A phenylalanine, set in a loop between a pair of aspartates and a pair of prolines, is the landmark of this site. It belongs to a DUF4649 family protein from Lactococcus, possibly a single domain of it, and the binder is a nanobody.

Target: MLKLKIRMTNGGTYDDEFENVSEFVSLMLDDFPPMDDADEILDVEIDGEKYEFSGTANELYYELVNKK

Starting nanobody: QVQLQESGGGLVQAGGSLRLSCATSTHLSRRWIMAWFRQAPGKEREFVAVLILLEDSTDYANSVKNRFTISRDNAKNTVYLQMNSLKPEDTAVYYCAAGRYGDLVDYVGGDYNWGQGTQVTVSS

Predicted starting complex, target first:
Amino acid sequence: MLKLKIRMTNGGTYDDEFENVSEFVSLMLDDFPPMDDADEILDVEIDGEKYEFSGTANELYYELVNKK
Amino acid sequence: QVQLQESGGGLVQAGGSLRLSCATSTHLSRRWIMAWFRQAPGKEREFVAVLILLEDSTDYANSVKNRFTISRDNAKNTVYLQMNSLKPEDTAVYYCAAGRYGDLVDYVGGDYNWGQGTQVTVSS
């Protein structure tokens, strides 16, 4: 379970959940992604544990795709 | 590309009820706006209902207000349209539609990703 808190570039925030890292990675490549590349990631939780991360959704994508 | 598959249409007598389903191929992101539209023969496609997932808010066309309810089941990646007190003028092809919060200027006339439609026929 991947849980994110996201801040949109217009300033609004929301939470979203993904079954796993693989689902998140796949959805970010889709033509209809769950967030913009430039959105800020405020919090990351992987399988109930805080994952230390600071940056954009695109940066999170690249960090997580490298954790095969 | 997100795929939308409508189901639950059919023939029903006036005063009856139907529940339409729209299954999505992917997770229902909080960023999404989900909507139902309908098109009767010889008419333009018209707005029916919208669910703004980020706000958990809904809105309806005046012609269906208090009779139709849009809802969701995140576990099944599915959006529903409960249609009560059906009238012959509700006869149309009903389309599920998906857009993103912040991308749409106007959810009534916005540029959505569209399903293929399901026929609803209400007999008098």

The structures and binding outcomes here are all computer predictions, not measurements. Numbering runs sequentially along each chain, without an antibody scheme.

At the start, the target's Phe32 is surrounded by the nanobody's Val2, Trp32, Ala98 and Arg100. CDR1 runs past the target's Asp16 toward Met8 and Tyr14, a nonpolar patch on the strands with Asp36 and Asp39 nearby. Each variant is built on, and compared with, the best design so far, which I'll call the template.

T26S removes a methyl group from CDR1, where Thr26 rests against the target's helical Leu27. If the binder takes on this substitution, its engagement will likely be preserved. Serine only grazes the leucine, so that contact seems to contribute little. The template keeps threonine.

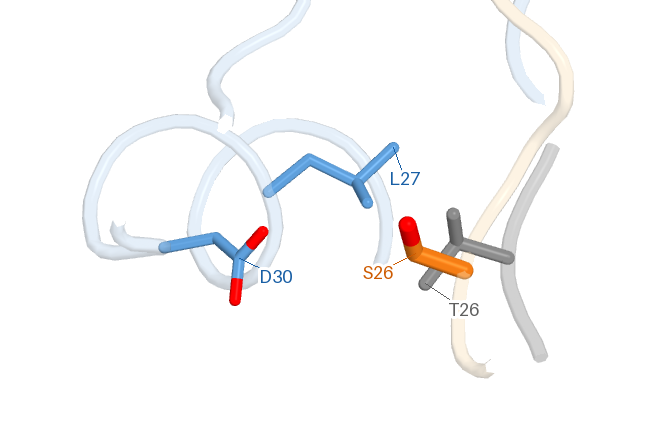
T26S beside the target's Leu27 and Asp30, with the old side chain gray, the new one orange and target residues blue. Each close-up shows one of several predicted models, with close polar atoms joined by dashes; some don't hold up in repeat predictions, and the text doesn't count them.

H27N replaces a CDR1 histidine that lies against the target's Phe18 and hydrogen bonds to Asp16 and the backbone of Glu17. Following the substitution, the complex shows improved predicted binding, and this becomes the template. Asparagine merely brushes the target's Glu23, while framework Lys76 gains a salt bridge to Glu17. The smaller residue may let the nanobody settle differently, though the local contacts alone don't explain the gain.

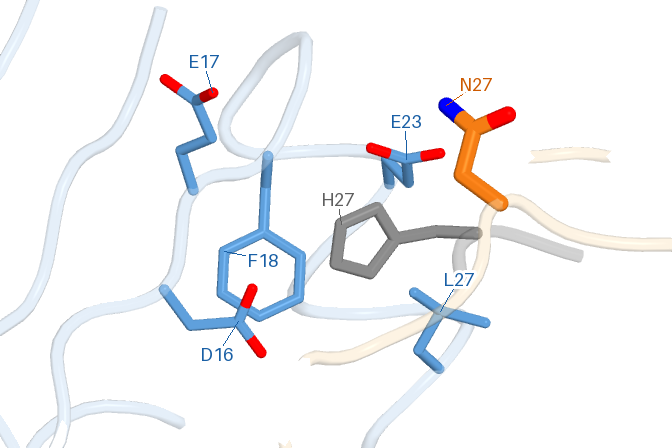
H27N with the target's Asp16, Glu17, Phe18, Glu23 and Leu27.

Y101S/N113W alters CDR3, where Tyr101 touches the target's Met8 and Asn113 touches Phe32. When evaluated, the pair hurts predicted binding badly and is dropped. The variant has no reliable placement on the target. Losing the tyrosine ring could uncover Met8, or tryptophan could crowd Phe32, but I can't separate the two.

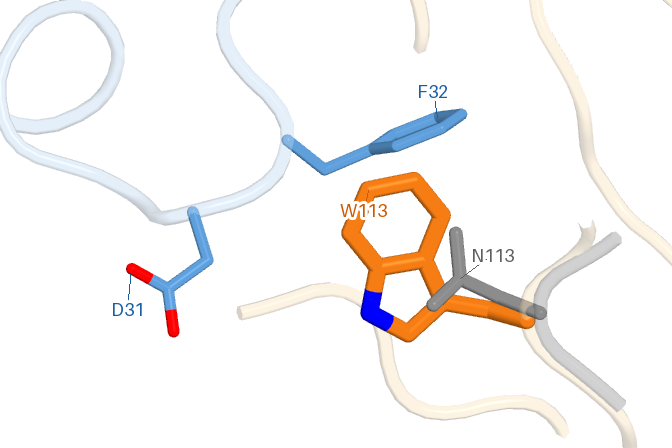
N113W near the target's Asp31 and Phe32, with the variant laid onto the earlier design's pose.

L54I/V105P changes Leu54 in CDR2, which sits against the target's Met8 and Tyr14, and Val105 in CDR3, which has no lasting contact. The predicted outcome is a gain in binding, and both substitutions enter the template. Isoleucine covers the same patch and proline stays clear of the target. Elsewhere, the binder's Asn27 gains a hydrogen bond to Glu19, and its Arg31 meets Pro34. A better fit at 54 or a stiffer CDR3 could be responsible.

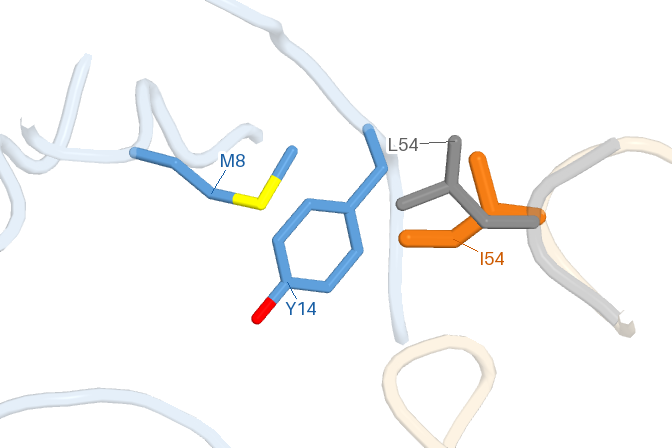
L54I with the target's Met8 and Tyr14.

S29W puts a large ring in CDR1, where Ser29 hydrogen bonds to the target's Asp16 and touches Pro34. I'd call it a loser for predicted binding, so serine stays. Tryptophan spreads across Asp16, Phe18, Leu27 and Pro34, and the binder's Trp32 gains a hydrogen bond to the Pro33 backbone. But the bond to Asp16 goes, along with the binder's links from Asn27 to Glu19, Arg31 to Pro34 and Lys76 to Glu17. The bulk probably shifts the loop away from its polar partners.

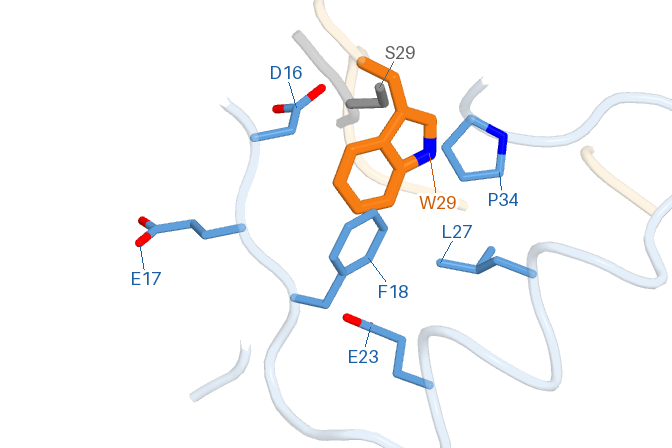
S29W among the target's Asp16, Glu17, Phe18, Glu23, Leu27 and Pro34.

I54R swaps the isoleucine against the target's Met8 and Tyr14 for a long, charged side chain. With it, engagement will likely be severely impaired, and the template is unchanged. Arginine only skims Met8, Gly12, Thr13 and Tyr14, and the binder loses its hydrogen bonds from Gln1 to Asp30 and Asn27 to Glu19. Acidic as the target is, this patch appears to want a compact hydrophobe.

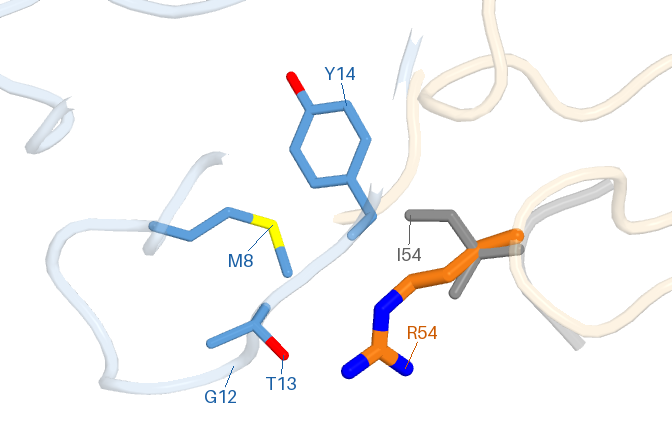
I54R with the target's Met8, Gly12, Thr13 and Tyr14.

R31K keeps the charge of CDR1's Arg31, which lies against the target's Met8, Tyr14 and Pro34 and forms salt bridges with Asp36 and Asp39. Following this substitution, predicted binding falls steeply, so arginine is retained. No dependable arrangement of the complex emerges. Charge alone seems insufficient: a broad, flat guanidinium can span carboxylates and lie against neighboring side chains in a way lysine's amine cannot.

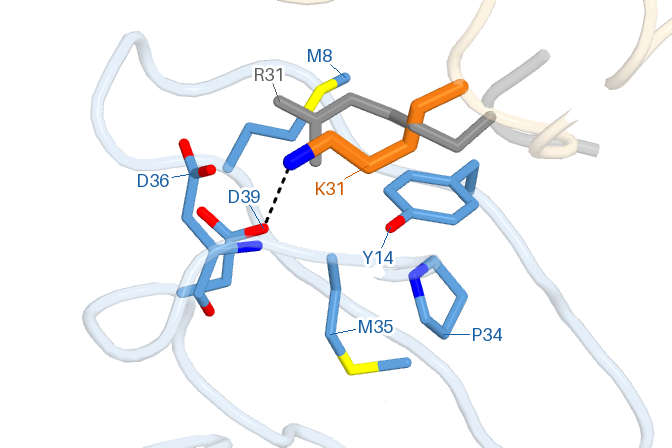
R31K with the target's Met8, Tyr14, Pro34, Met35, Asp36 and Asp39.

N113R lengthens a CDR3 residue that now just grazes the target's Phe32. On evaluation, it neither helps nor hurts predicted binding, and it is not carried forward. Arginine leans on Phe32 and forms a salt bridge with Asp31. Perhaps these contacts only repay the cost of desolvating and ordering a flexible side chain.

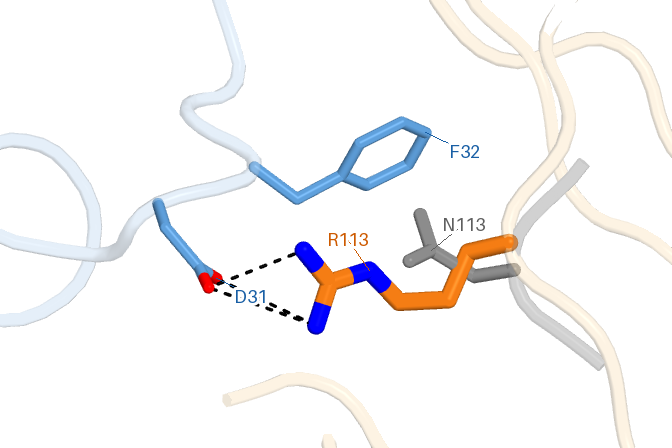
N113R beside the target's Asp31 and Phe32.

A98T/G99T enlarges two CDR3 residues, Ala98 against the target's Phe32 and Gly99 at its fringe. The predicted outcome is a large loss of binding, and the pair is discarded. Thr98 still meets the ring, but Thr99 makes no persistent contact, and the binder's Asn27 loses its bond to Glu19. Branched side chains may crowd this spot or distort the loop's base, and either substitution could be the cause.

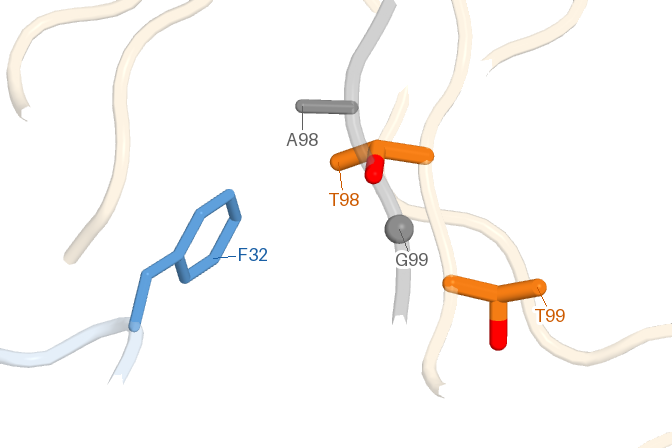
A98T/G99T next to the target's Phe32.

L28I/S29H changes Leu28 in CDR1, which has no regular target contact, and Ser29, still bonded to the target's Asp16 and touching Pro34. I'd call this a winner for predicted binding, and it becomes the template. Ile28 stays off the target. His29 contacts Asp16, Phe18, Leu27 and Pro34, as tryptophan did, but also hydrogen bonds to Asp16 and Glu23. The binder's Asn27 gains a bond to Glu23 and its Gln1 meets Asp31, while its Arg31 leaves Pro34. A smaller, polar ring plausibly fills the space while satisfying the acids, although Ile28 may contribute by shaping the loop.

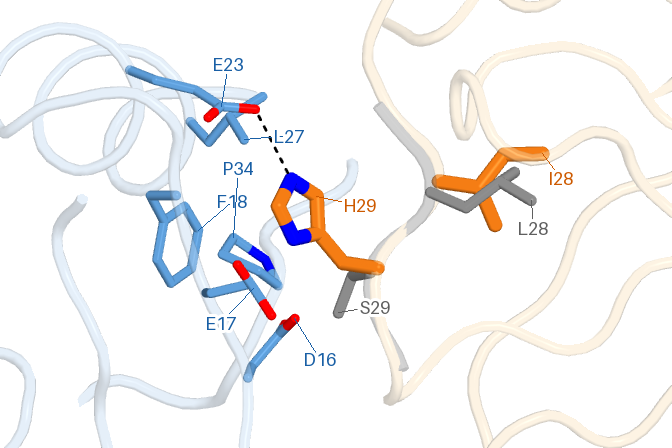
L28I/S29H with the target's Asp16, Glu17, Phe18, Glu23, Leu27 and Pro34.

G102N adds a side chain at a CDR3 glycine that makes no sustained contact. If the binder takes it on, engagement will likely stay about the same, so the template keeps glycine. Asparagine brushes the target's Met8 and Asn10, while the binder's Arg100 picks up Pro33 and its Gln1 loses Asp31. The position looks peripheral.

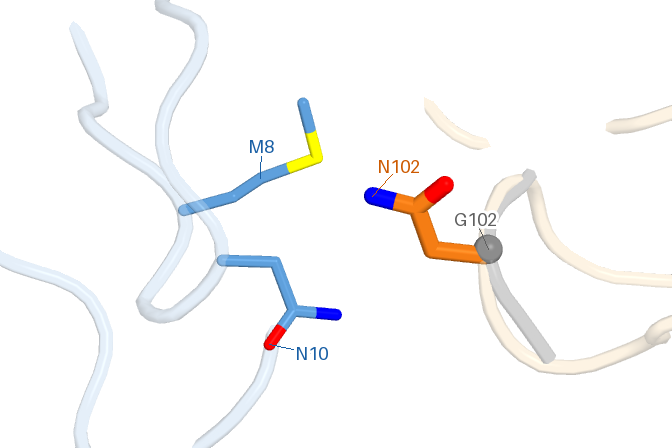
G102N near the target's Met8 and Asn10.

R31V puts a short hydrophobe in place of the arginine that touches the target's Met8 and Tyr14 and pairs with Asp36 and Asp39. Following it, the complex shows greatly impaired predicted binding, and the variant is set aside. As with lysine, its position on the target is uncertain. Neither charge nor nonpolar surface alone seems able to replace a residue that supplies both.

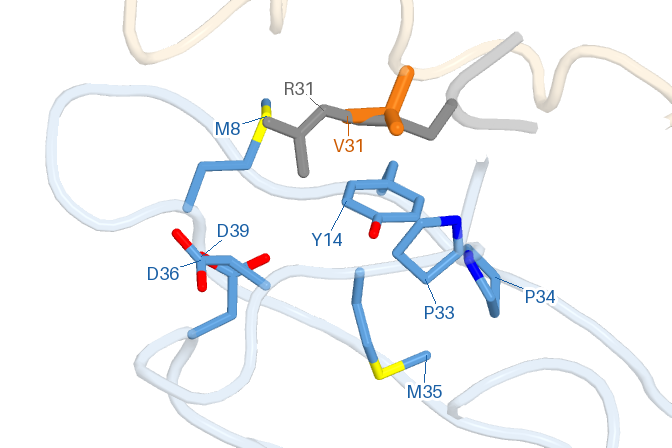
R31V with the target's Met8, Tyr14, Pro33, Pro34, Met35, Asp36 and Asp39.

R100I replaces a CDR3 arginine that lies along the target's Phe32, hydrogen bonds to the Pro33 backbone and forms a salt bridge with Asp36. When evaluated, it hurts predicted binding severely, so arginine stays. Isoleucine keeps the Phe32 contact but makes neither polar interaction, and the binder's Gln1 loses Asp31. Those polar links probably account for much of the arginine's value.

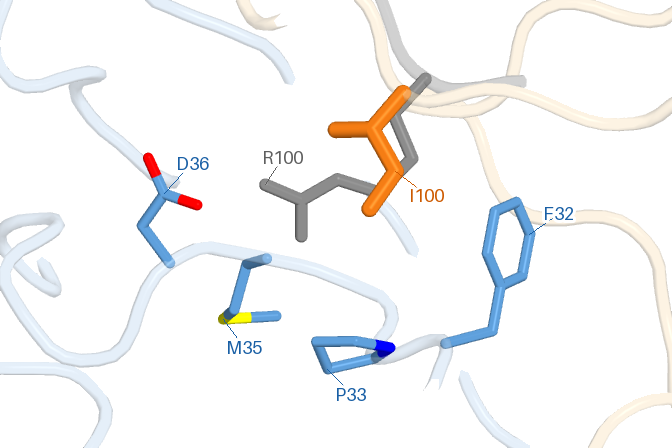
R100I with the target's Phe32, Pro33, Met35 and Asp36.

A98P/G99A changes the binder's Ala98, against the target's Phe32, and Gly99, lightly touching it. The predicted outcome is a major loss of binding, and neither is kept. The complex has no well-defined geometry. Proline removes a backbone hydrogen bond donor, and alanine restricts angles open to glycine. Taken with the threonine pair, this suggests a tightly constrained stretch, without showing which position matters more.

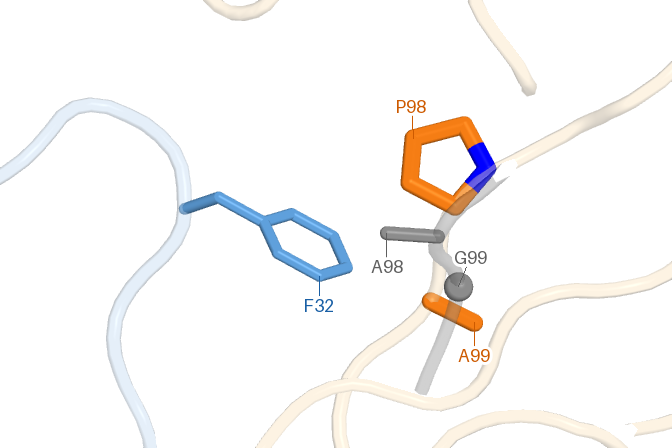
A98P/G99A beside the target's Phe32.

N27Y/N113S replaces the binder's Asn27, hydrogen bonded to the target's Glu19 and Glu23, and Asn113, at the edge of Phe32. I'd call it a heavy loser for predicted binding, and the template stands. Tyr27 only skims Asp16 and Glu17, and Ser113 loses touch with the target. The binder's links from Thr26 to Leu27, His29 to Glu23 and Lys76 to Glu17 also disappear. I suspect the bulky tyrosine, since asparagine also outdid histidine here, but the serine may share the blame.

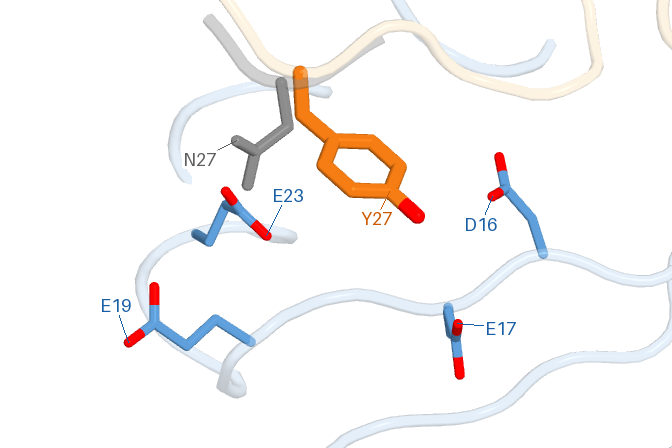
N27Y with the target's Asp16, Glu17, Glu19 and Glu23.

R30Q/G102K changes Arg30 in CDR1, which rests on the target's Tyr14 and Asp16 and bonds to Asp16 through its own backbone, and Gly102 in CDR3, which has no stable contact. With these substitutions, engagement will likely be preserved, and they are not adopted. Gln30 reproduces the arginine's contacts, Lys102 grazes the target's Asn10 and Gly11, and the binder's Gln1 loses Asp31. The charge at 30 looks dispensable, unless the new lysine compensates.

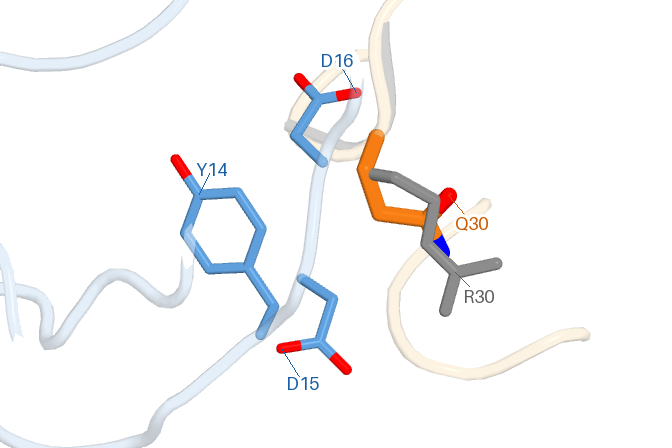
R30Q with the target's Tyr14, Asp15 and Asp16.

The best design overall carries H27N/L28I/S29H/L54I/V105P. It is predicted to bind far better than the starting nanobody, with a confidently modelled interface.

Final nanobody: QVQLQESGGGLVQAGGSLRLSCATSTNIHRRWIMAWFRQAPGKEREFVAVLILIEDSTDYANSVKNRFTISRDNAKNTVYLQMNSLKPEDTAVYYCAAGRYGDLPDYVGGDYNWGQGTQVTVSS

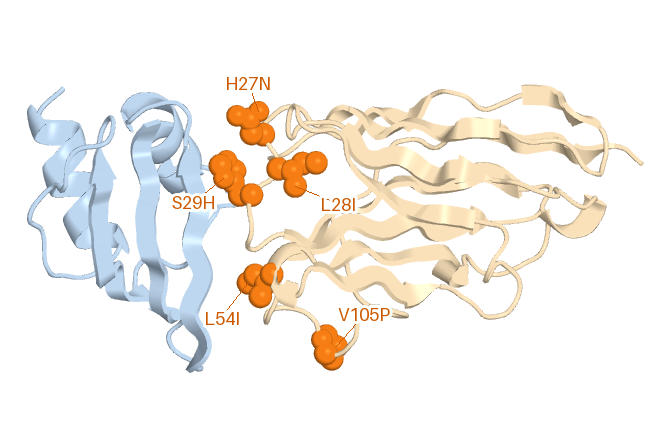
The whole final complex, with the target pale blue, the binder pale orange and side chains that differ from the start as orange spheres.

The predictions favor a binder anchored by arginines at 31 and 100, which reach the target's Asp36 while lying against nonpolar surface, with Arg31 also engaging Asp39. Around the target's Phe32, they favor keeping small Ala98 and Gly99, alongside the untested Val2 and Trp32. The target's Met8 and Tyr14 suit a branched hydrophobe at binder position 54, with Tyr101 probably helping to cover Met8. Toward the target's Asp16, Glu19 and Glu23, modest hydrogen bonding side chains are preferred, asparagine at 27 and histidine at 29, with the binder's Lys76 pairing with Glu17.

Binder positions 26, 30, 102 and 113 tolerate some change without predicted gain. The things to avoid are replacing either anchoring arginine, even with lysine at 31, putting arginine at 54, enlarging 98 and 99 together, and placing a large aromatic at 29 or, probably, at 27.